# Designing a minibinder against a GNAT acetyltransferase

A tryptophan on a helix of the target, a GNAT-family acetyltransferase from Actinomycetes, offered a broad aromatic surface to a 63-residue helical minibinder. All structures and binding effects described here were computed, not measured.

Target sequence: MRSAERQPTTGVRVVPWTGDQFGDRVDEAMAIYVAAMGYPEYTGAQRAVSARKHVAHEGFACRAALLPDDTLVGFAYGYTTAPGQWWHDLVRRALAREHNTEWLDDAFELSELHVLPEHQGAGLGREVLLSLAGSLAHRAVLLSTPDSDTRAFRMYRSLGFVDLARNYLFPGDARPFAVLGASLPLTTATAD

Starting binder: MSPLSDNDREAIRVIAEYAKNDPEAKAKLEQLKELYDAGNFDELKRELREFMRQKMGPFNEED

A model of the two together, with the target as the first chain:
């Protein structure tokens, strides 16, 4: 690429990865996580430990966004949420206060969704999410995201996600989060 | 010294609950106790918050 401009997503393909395929390339995926979140580089190795454990969870599903030369530029994964998982148990606390715990009964937790910064702003994250969610048989997909008017938050709303909890402080995090959920299959905001 | 917030204390409580069956959580709890006993509250808060973030997974802000 010779341009100083953001590279277009021409030729990017979004494909399913098995747990083994994701596990084999988890360090690349976590480098994207680090870059997208602006975290210290060492956090990638720490997150990879957790991600390898997630591969074994019931209902694991993953999508990878690949350049024609097989370079990974984005990914998403999650699994069936279940009692005893850290996120599930803590989100249940948030949803209980809003009388929304039924959303956890048959749900996919979207655990990670990231795109390399130089590939953001062209709808690739939306494409990855739609591809992943389109493969799911769960009643719903749930996620947590910072409780602010970000591009990601607006994207989730445009796909039919609704507020299940707002202004929630996860233990150990001073930033308020929203818990969002959408019934599957996903639809666009133009539906009745 | 910077005392622990209620949110930080709740995070320690969560780690302690998982430590029964999660060796990583058990090791972290022991580390945090050492930091607390040493009065190193800035490092304690950093280690605690990074561990919880690792377990919870921060979520993206891209499109």
């Amino acid at each position: 690429m010779r341009s100083a401009e953001r590279q277009p997503t021409t030729g990017v393909r979004v494909v399913p990865w098995t747990g083994d395929q994701f596990g084999d390339r988890v360090d690349e995926a976590m480098a994207i996580y680090v870059a997208a979140m602006g975290y210290p580089e060492y956090t990638g190795a720490q997150r990879a430990v957790s991600a390898r454990k997630h591969v074994a969870h019931e209902g694991f599903a993953c999508r990878a966004a690949l350049l024609p030369d097989d370079t990974l530029v984005g990914f998403a994964y999650g699994y069936t949420t279940a009692p005893g998982q850290w996120w599930h148990d803590l989100v249940r606390r948030a949803l209980a206060r809003e009388h929304n715990t039924e959303w956890l009964d048959d749900a996919f937790e979207l655990s990670e969704l990231h795109v390399l910064p130089e590939h953001q702003g062209a709808g690739l994250g939306r494409e990855v999410l739609l591809s992943l969610a389109g493969s799911l048989a769960h009643r719903a997909v749930l996620l947590s995201t910072p409780d602010s008017d970000t591009r990601a938050f607006r994207m989730y709303r445009s796909l039919g996600f609704v507020d299940l909890a707002r202004n929630y402080l996860f233990p150990g995090d001073a930033r308020p989060f929203a818990v969002l959920g959408a019934s599957l299959p996903l639809t666009t905001a133009t539906a009745d | 010294m910077s005392p622990l917030s209620d949110n930080d204390r709740e995070a320690i409580r969560v780690i302690a609950e998982y430590a029964k069956n999660d060796p990583e959580a058990k090791a972290k709890l022991e580390q945090l106790k050492e930091l607390y006993d040493a009065g190193n509250f800035d490092e304690l808060k950093r280690e605690l918050r990074e561990f919880m973030r690792q377990k919870m997974g921060p979520f993206n802000e891209e499109d």

That tryptophan, Trp86, met side chains from the binder's first, second and third helices. The binder also lay against a target loop running from Phe170 to Asp173. Each design was made from the best so far, called the baseline, and compared with it.

## Y18M and M52D

Together, Y18M and M52D were a large predicted loss for binding. Binder Tyr18 and Met52 had both rested on target Trp86, with Tyr18 also hydrogen-bonding to Asp89 and Met52 reaching Pro171 and Gly172. The variant could not be placed reliably. A carboxylate probably suited this nonpolar patch poorly, although neither mutation was tested alone.

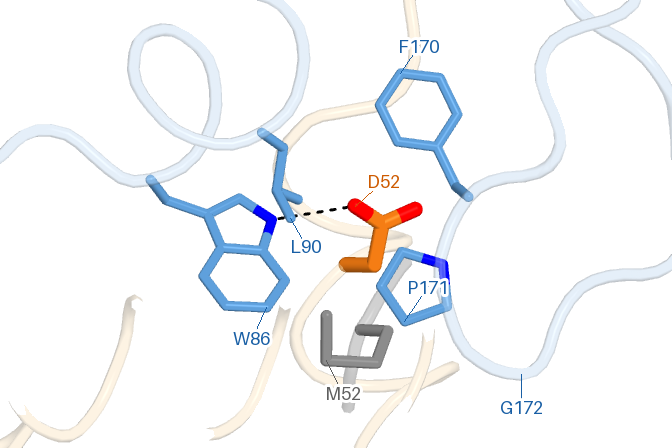
M52D near target Trp86, Pro171 and Gly172, with the old side chain gray, the new one orange and target residues blue. Each close-up shows one of several predicted models, with close polar atoms joined by dashes; only those that persist from model to model count as bonds in the text.

## M52F and K55L

When M52F and K55L were introduced, predicted binding was greatly weakened. Both new side chains touched target Trp86, and Leu55 removed a positive charge near target Lys53. However, position 52 lost Gly172, binder Val14 lost Pro171, and binder Gln54 lost its hydrogen bonds to Gln46 and Arg47. The rigid phenyl ring may have fitted less well than flexible methionine.

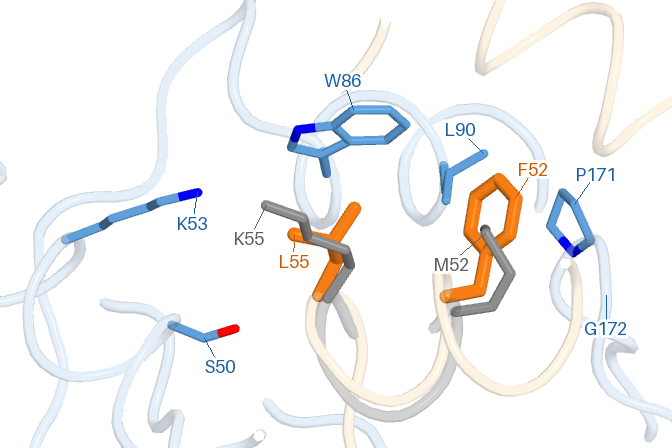
M52F and K55L beside target Lys53, Trp86 and Pro171.

## N7F and P58V

This pair appeared to diminish modelled affinity sharply. Binder Asn7 had hydrogen-bonded to the backbone of target Phe170, Gly172 and Asp173. Phe7 leaned on Leu169 and bonded only through its own backbone, to Gly172. Val58 reached target Phe177 and binder Phe59 gained contacts, but these apparently could not replace the asparagine's bonds.

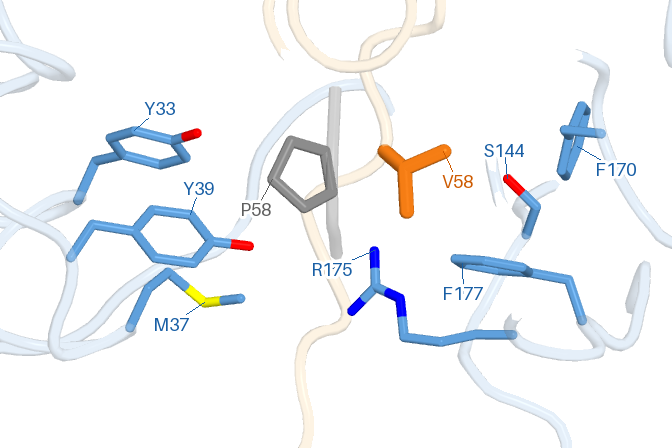
P58V near target Tyr39, Arg175 and Phe177.

## E50D and G57K

For predicted binding, E50D with G57K was essentially neutral, and the baseline stood. Asp50 preserved the hydrogen bond to target Tyr42, while Lys57 only grazed the target, as glycine had. A new salt bridge from binder Arg53 to target Asp173 brought no evident benefit.

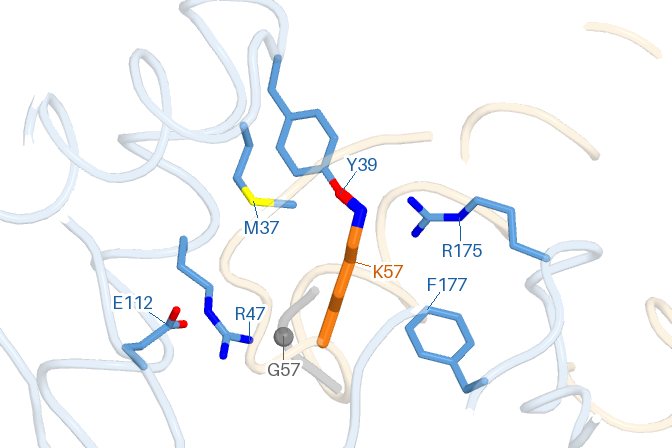
G57K near target Met37, Arg47 and Glu112.

## N7Y and A11Y

With N7Y and A11Y in place, predicted binding fell steeply, and no dependable arrangement of the complex emerged. Both original residues had sat against target Pro171. Two large rings there plausibly crowded the loop while removing the amide that had bonded to its backbone.

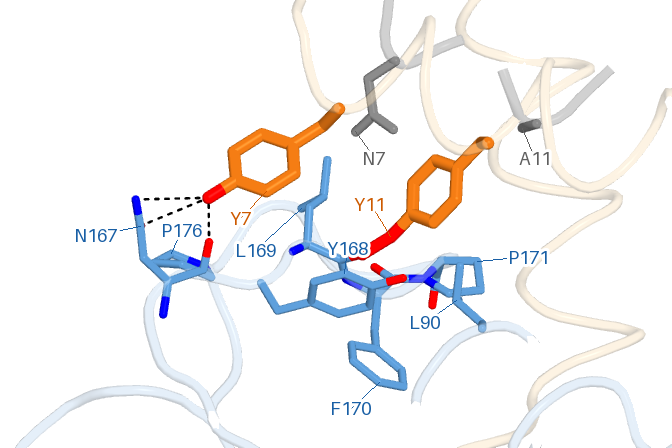
N7Y and A11Y beside target Leu169, Phe170 and Pro171.

## D22E

D22E appeared to enhance modelled affinity and became the baseline. Asp22, in a binder loop, had only brushed target Lys53 and Trp86, whereas Glu22 hydrogen-bonded to Trp86. The extra methylene probably brought the carboxylate within reach of the indole NH.

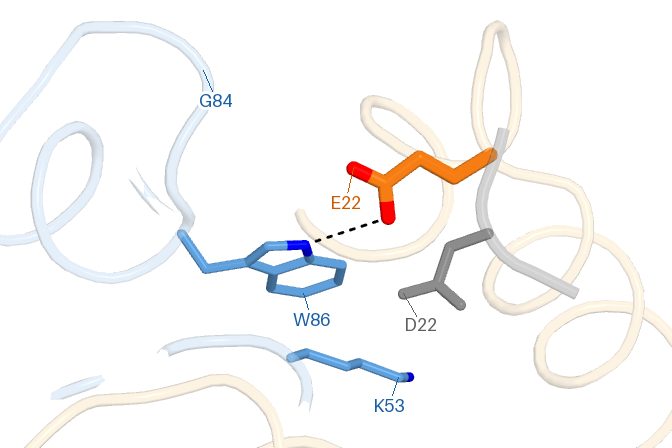
D22E beside target Lys53, Gly84 and Trp86.

## A11L and K55T

This combination was a major predicted setback. Binder Ala11 had touched target Pro171, and Lys55 had lain along Trp86. The variant had no trustworthy placement, so contacts could not distinguish added bulk at position 11 from lost reach at position 55.

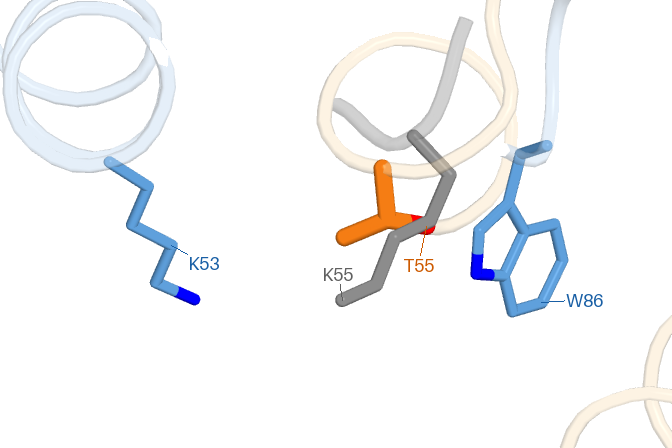
K55T near target Lys53 and Trp86, with the variant laid onto the earlier design's pose.

## A11L

When A11L was introduced alone, predicted binding was again greatly weakened, so it could have accounted for the preceding result. Leucine touched target Gly172 as well as Pro171, but binder Met52 lost Pro171. The larger side chain seemed to disturb a close fit that alanine allowed.

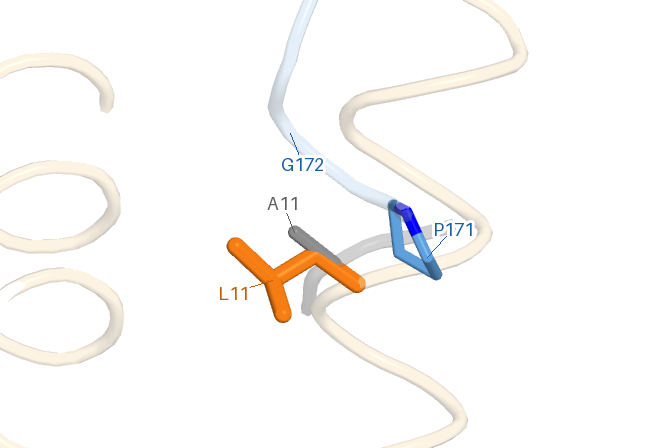
A11L against target Pro171 and Gly172.

## N7A and E50N

These mutations appeared to reduce modelled affinity severely. Ala7 lacked the amide that had bonded to the target loop and merely skimmed Gly172. Asn50 made no lasting contact, but Glu50 had hardly engaged target Tyr42 in this baseline, making N7A the likelier cause.

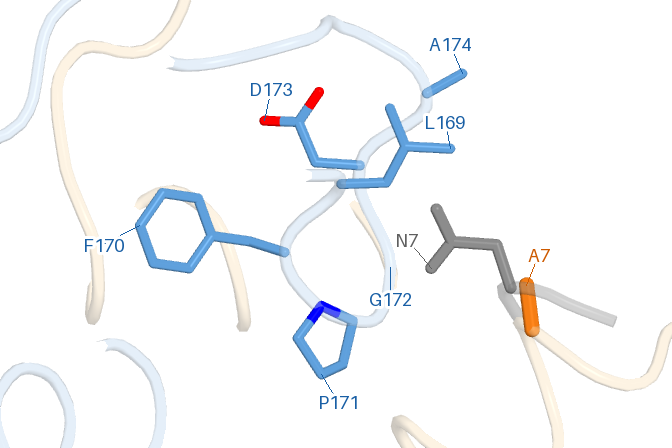
N7A beside the target loop from Leu169 to Ala174.

## E22Q

E22Q made little difference to predicted binding and was not retained. Glutamine kept the hydrogen bond to target Trp86, and binder Phe59 picked up Phe177. Position 22 thus seemed to need reach and a hydrogen-bonding group rather than charge.

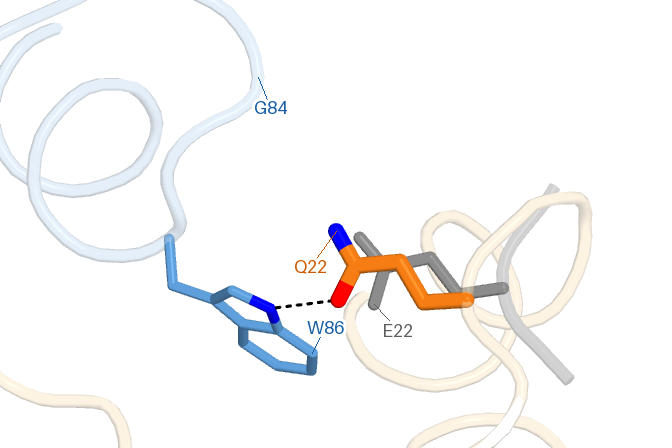
E22Q beside target Gly84 and Trp86.

## E22M

When methionine replaced Glu22, predicted binding dropped sharply. Met22 held no persistent contact with the target, and the binder settled in a different position. Methionine is long but a poor acceptor, supporting the inference that the hydrogen bond to target Trp86 mattered.

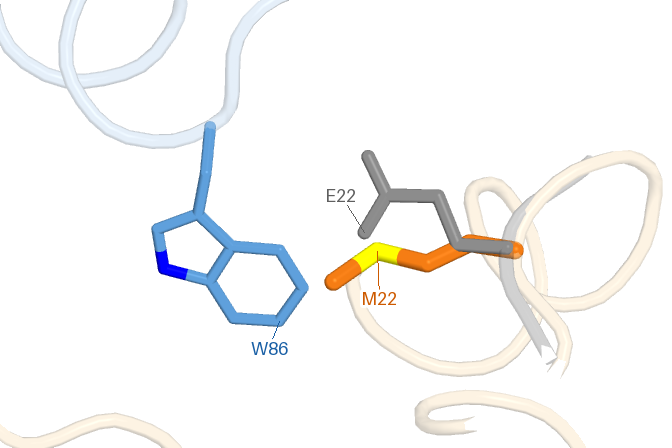
E22M near target Trp86, with the old binder laid onto the new pose.

## A25L and P58N

This pair appeared to lower modelled affinity. Binder Ala25 had nestled against target Trp86, but Leu25 scarcely met it, and binder Glu22 and Phe51 lost their hold on it too. Asn58 gave up proline's close contact with target Ser111. Although binder Asn7 gained a backbone bond to Gly172, leucine may have pried apart the residues around the tryptophan.

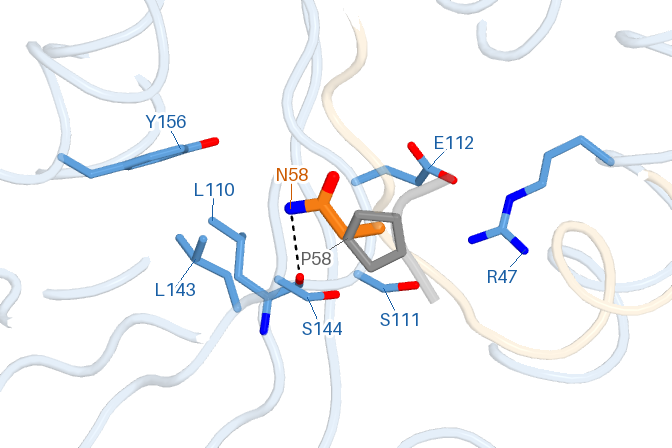
P58N near target Arg47, Ser111 and Glu112.

## P58L and N60R

Together, P58L and N60R were a predicted gain and were carried forward. The binder repositioned, with Leu58 leaving target Ser111 for Phe170, Asp173 and Phe177, and binder Phe59 meeting Tyr39. Arg60 lost the backbone bond Asn60 had made to Tyr39 and found no stable partner. Leucine's fit against the aromatic rings was a plausible explanation, though it was not isolated.

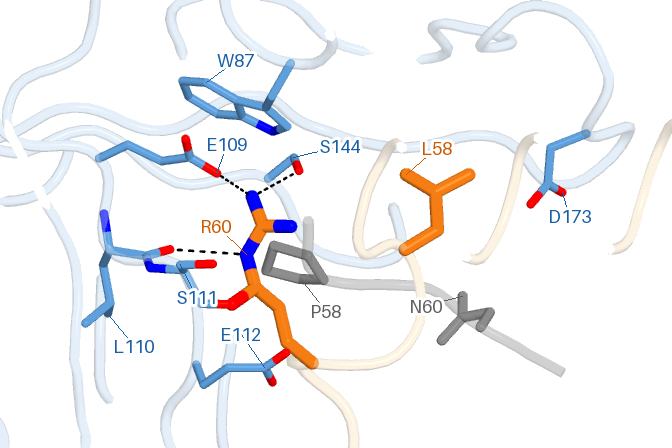
P58L and N60R near target Ser111, Glu112 and Asp173, with the old binder laid onto the new pose.

## E24P and E50Q

When these mutations entered the baseline, predicted binding was weakened. Pro24 abolished the salt bridge to target Lys53, and Gln50 lacked the hydrogen bonds Glu50 had been making to Tyr42 and Gln46. Binder Arg49 also left target Gly172. Either substitution could have been responsible.

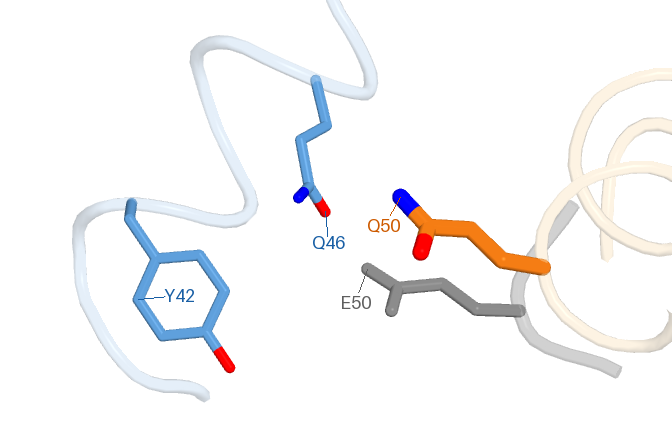
E50Q beside target Tyr42 and Gln46.

## I12V and F59G

I12V with F59G appeared to raise modelled affinity, and both joined the baseline. Neither residue at position 12 consistently touched the target. Gly59 surrendered the ring's contacts with target Tyr39 and Arg175 but bonded to Arg175 through its backbone. The backbones of binder Gly57 and Leu58 now bonded to Arg47, and that of Arg60 to Tyr39, while Gln54 left Gln46. Glycine may have let the tail lie closer, though a contribution from Val12 could not be excluded.

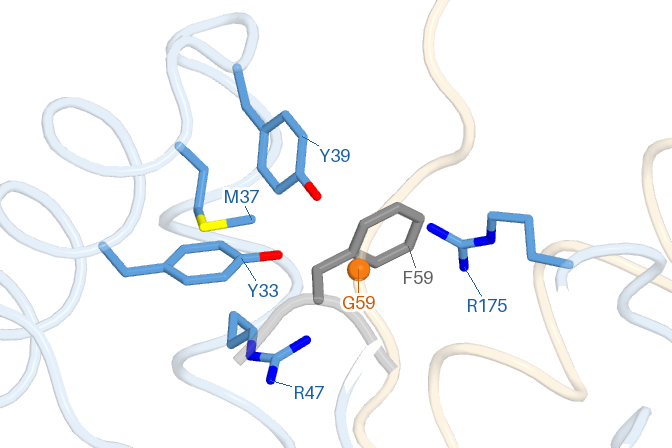
F59G among target Tyr39, Arg47 and Arg175.

## E50I and F51L

This pair amounted to a large predicted loss. Glu50 had only a marginal contact with target Gln46 here, but Phe51 had rested on Trp86, and neither replacement engaged the target. Binder Ala25 also lost Trp86, and Arg49 and Met52 lost Gly172. New contacts from binder Gln54 and Met56 apparently did not compensate, and the missing aromatic ring seemed the likelier cause.

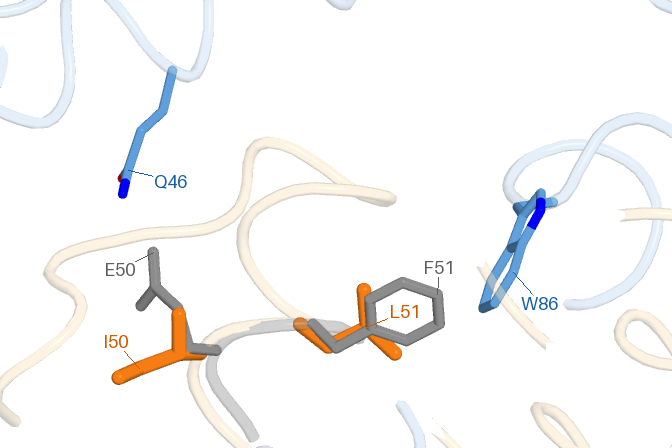
E50I and F51L near target Gln46 and Trp86.

## Y18N and K55F

When Y18N and K55F were introduced, predicted binding was essentially unchanged, and neither was kept. Both still touched target Trp86. Asn18 lacked tyrosine's hydrogen bonds to Gln85 and Asp89, while Phe55 removed the like charge near Lys53. As the binder moved, its Val14 and Met52 lost Pro171, but its Gln54 and Met56 gained backbone bonds to Arg47 and Ser144. Gains and losses may have cancelled.

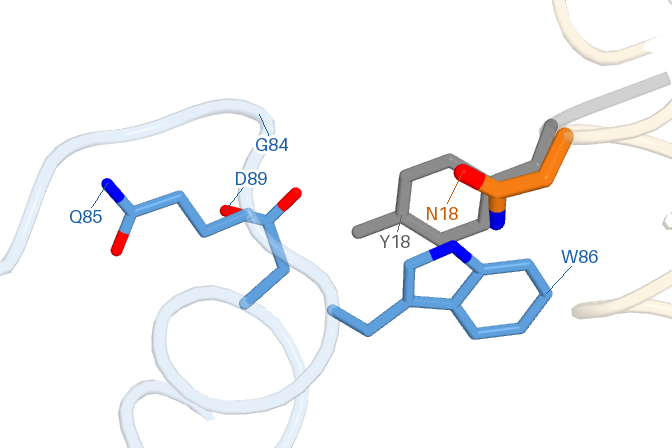
Y18N beside target Gln85, Trp86 and Asp89.

## The resulting binder

The best design carried I12V, D22E, P58L, F59G and N60R. It was predicted to bind far better than the starting design, with a confidently modelled interface.

Final binder: MSPLSDNDREAVRVIAEYAKNEPEAKAKLEQLKELYDAGNFDELKRELREFMRQKMGLGREED

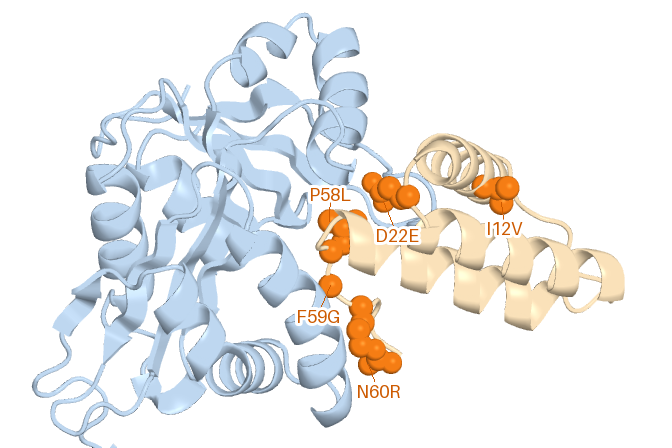
The final complex, with the target pale blue, the binder pale orange and side chains that differ from the start as orange spheres.

## What the target wants from a binder

The predictions favored enclosing target Trp86 with binder Val14, Ile15, a small Ala25, an aromatic Phe51 and a flexible Met52, plus a long hydrogen-bond acceptor, glutamate or glutamine, at position 22. Tyr18 and Lys55 also lined this site but could be replaced together at little predicted cost.

At the target loop around Pro171, they favored asparagine at binder position 7 to bond with the backbone and alanine at position 11 for a close fit. In the tail, they favored Leu58 against target Phe170 and Phe177, and Gly59 within a stretch whose backbone bonded to Tyr39, Arg47 and Arg175. Binder Glu10 and Glu24 supplied salt bridges to target Arg93 and Lys53.

The clearest changes to avoid, each tested alone, were leucine at position 11 and methionine at position 22. Paired mutations also argued, less directly, against removing Asn7, Glu24 or Phe51, enlarging Ala25, or putting a charge or a rigid ring at position 52.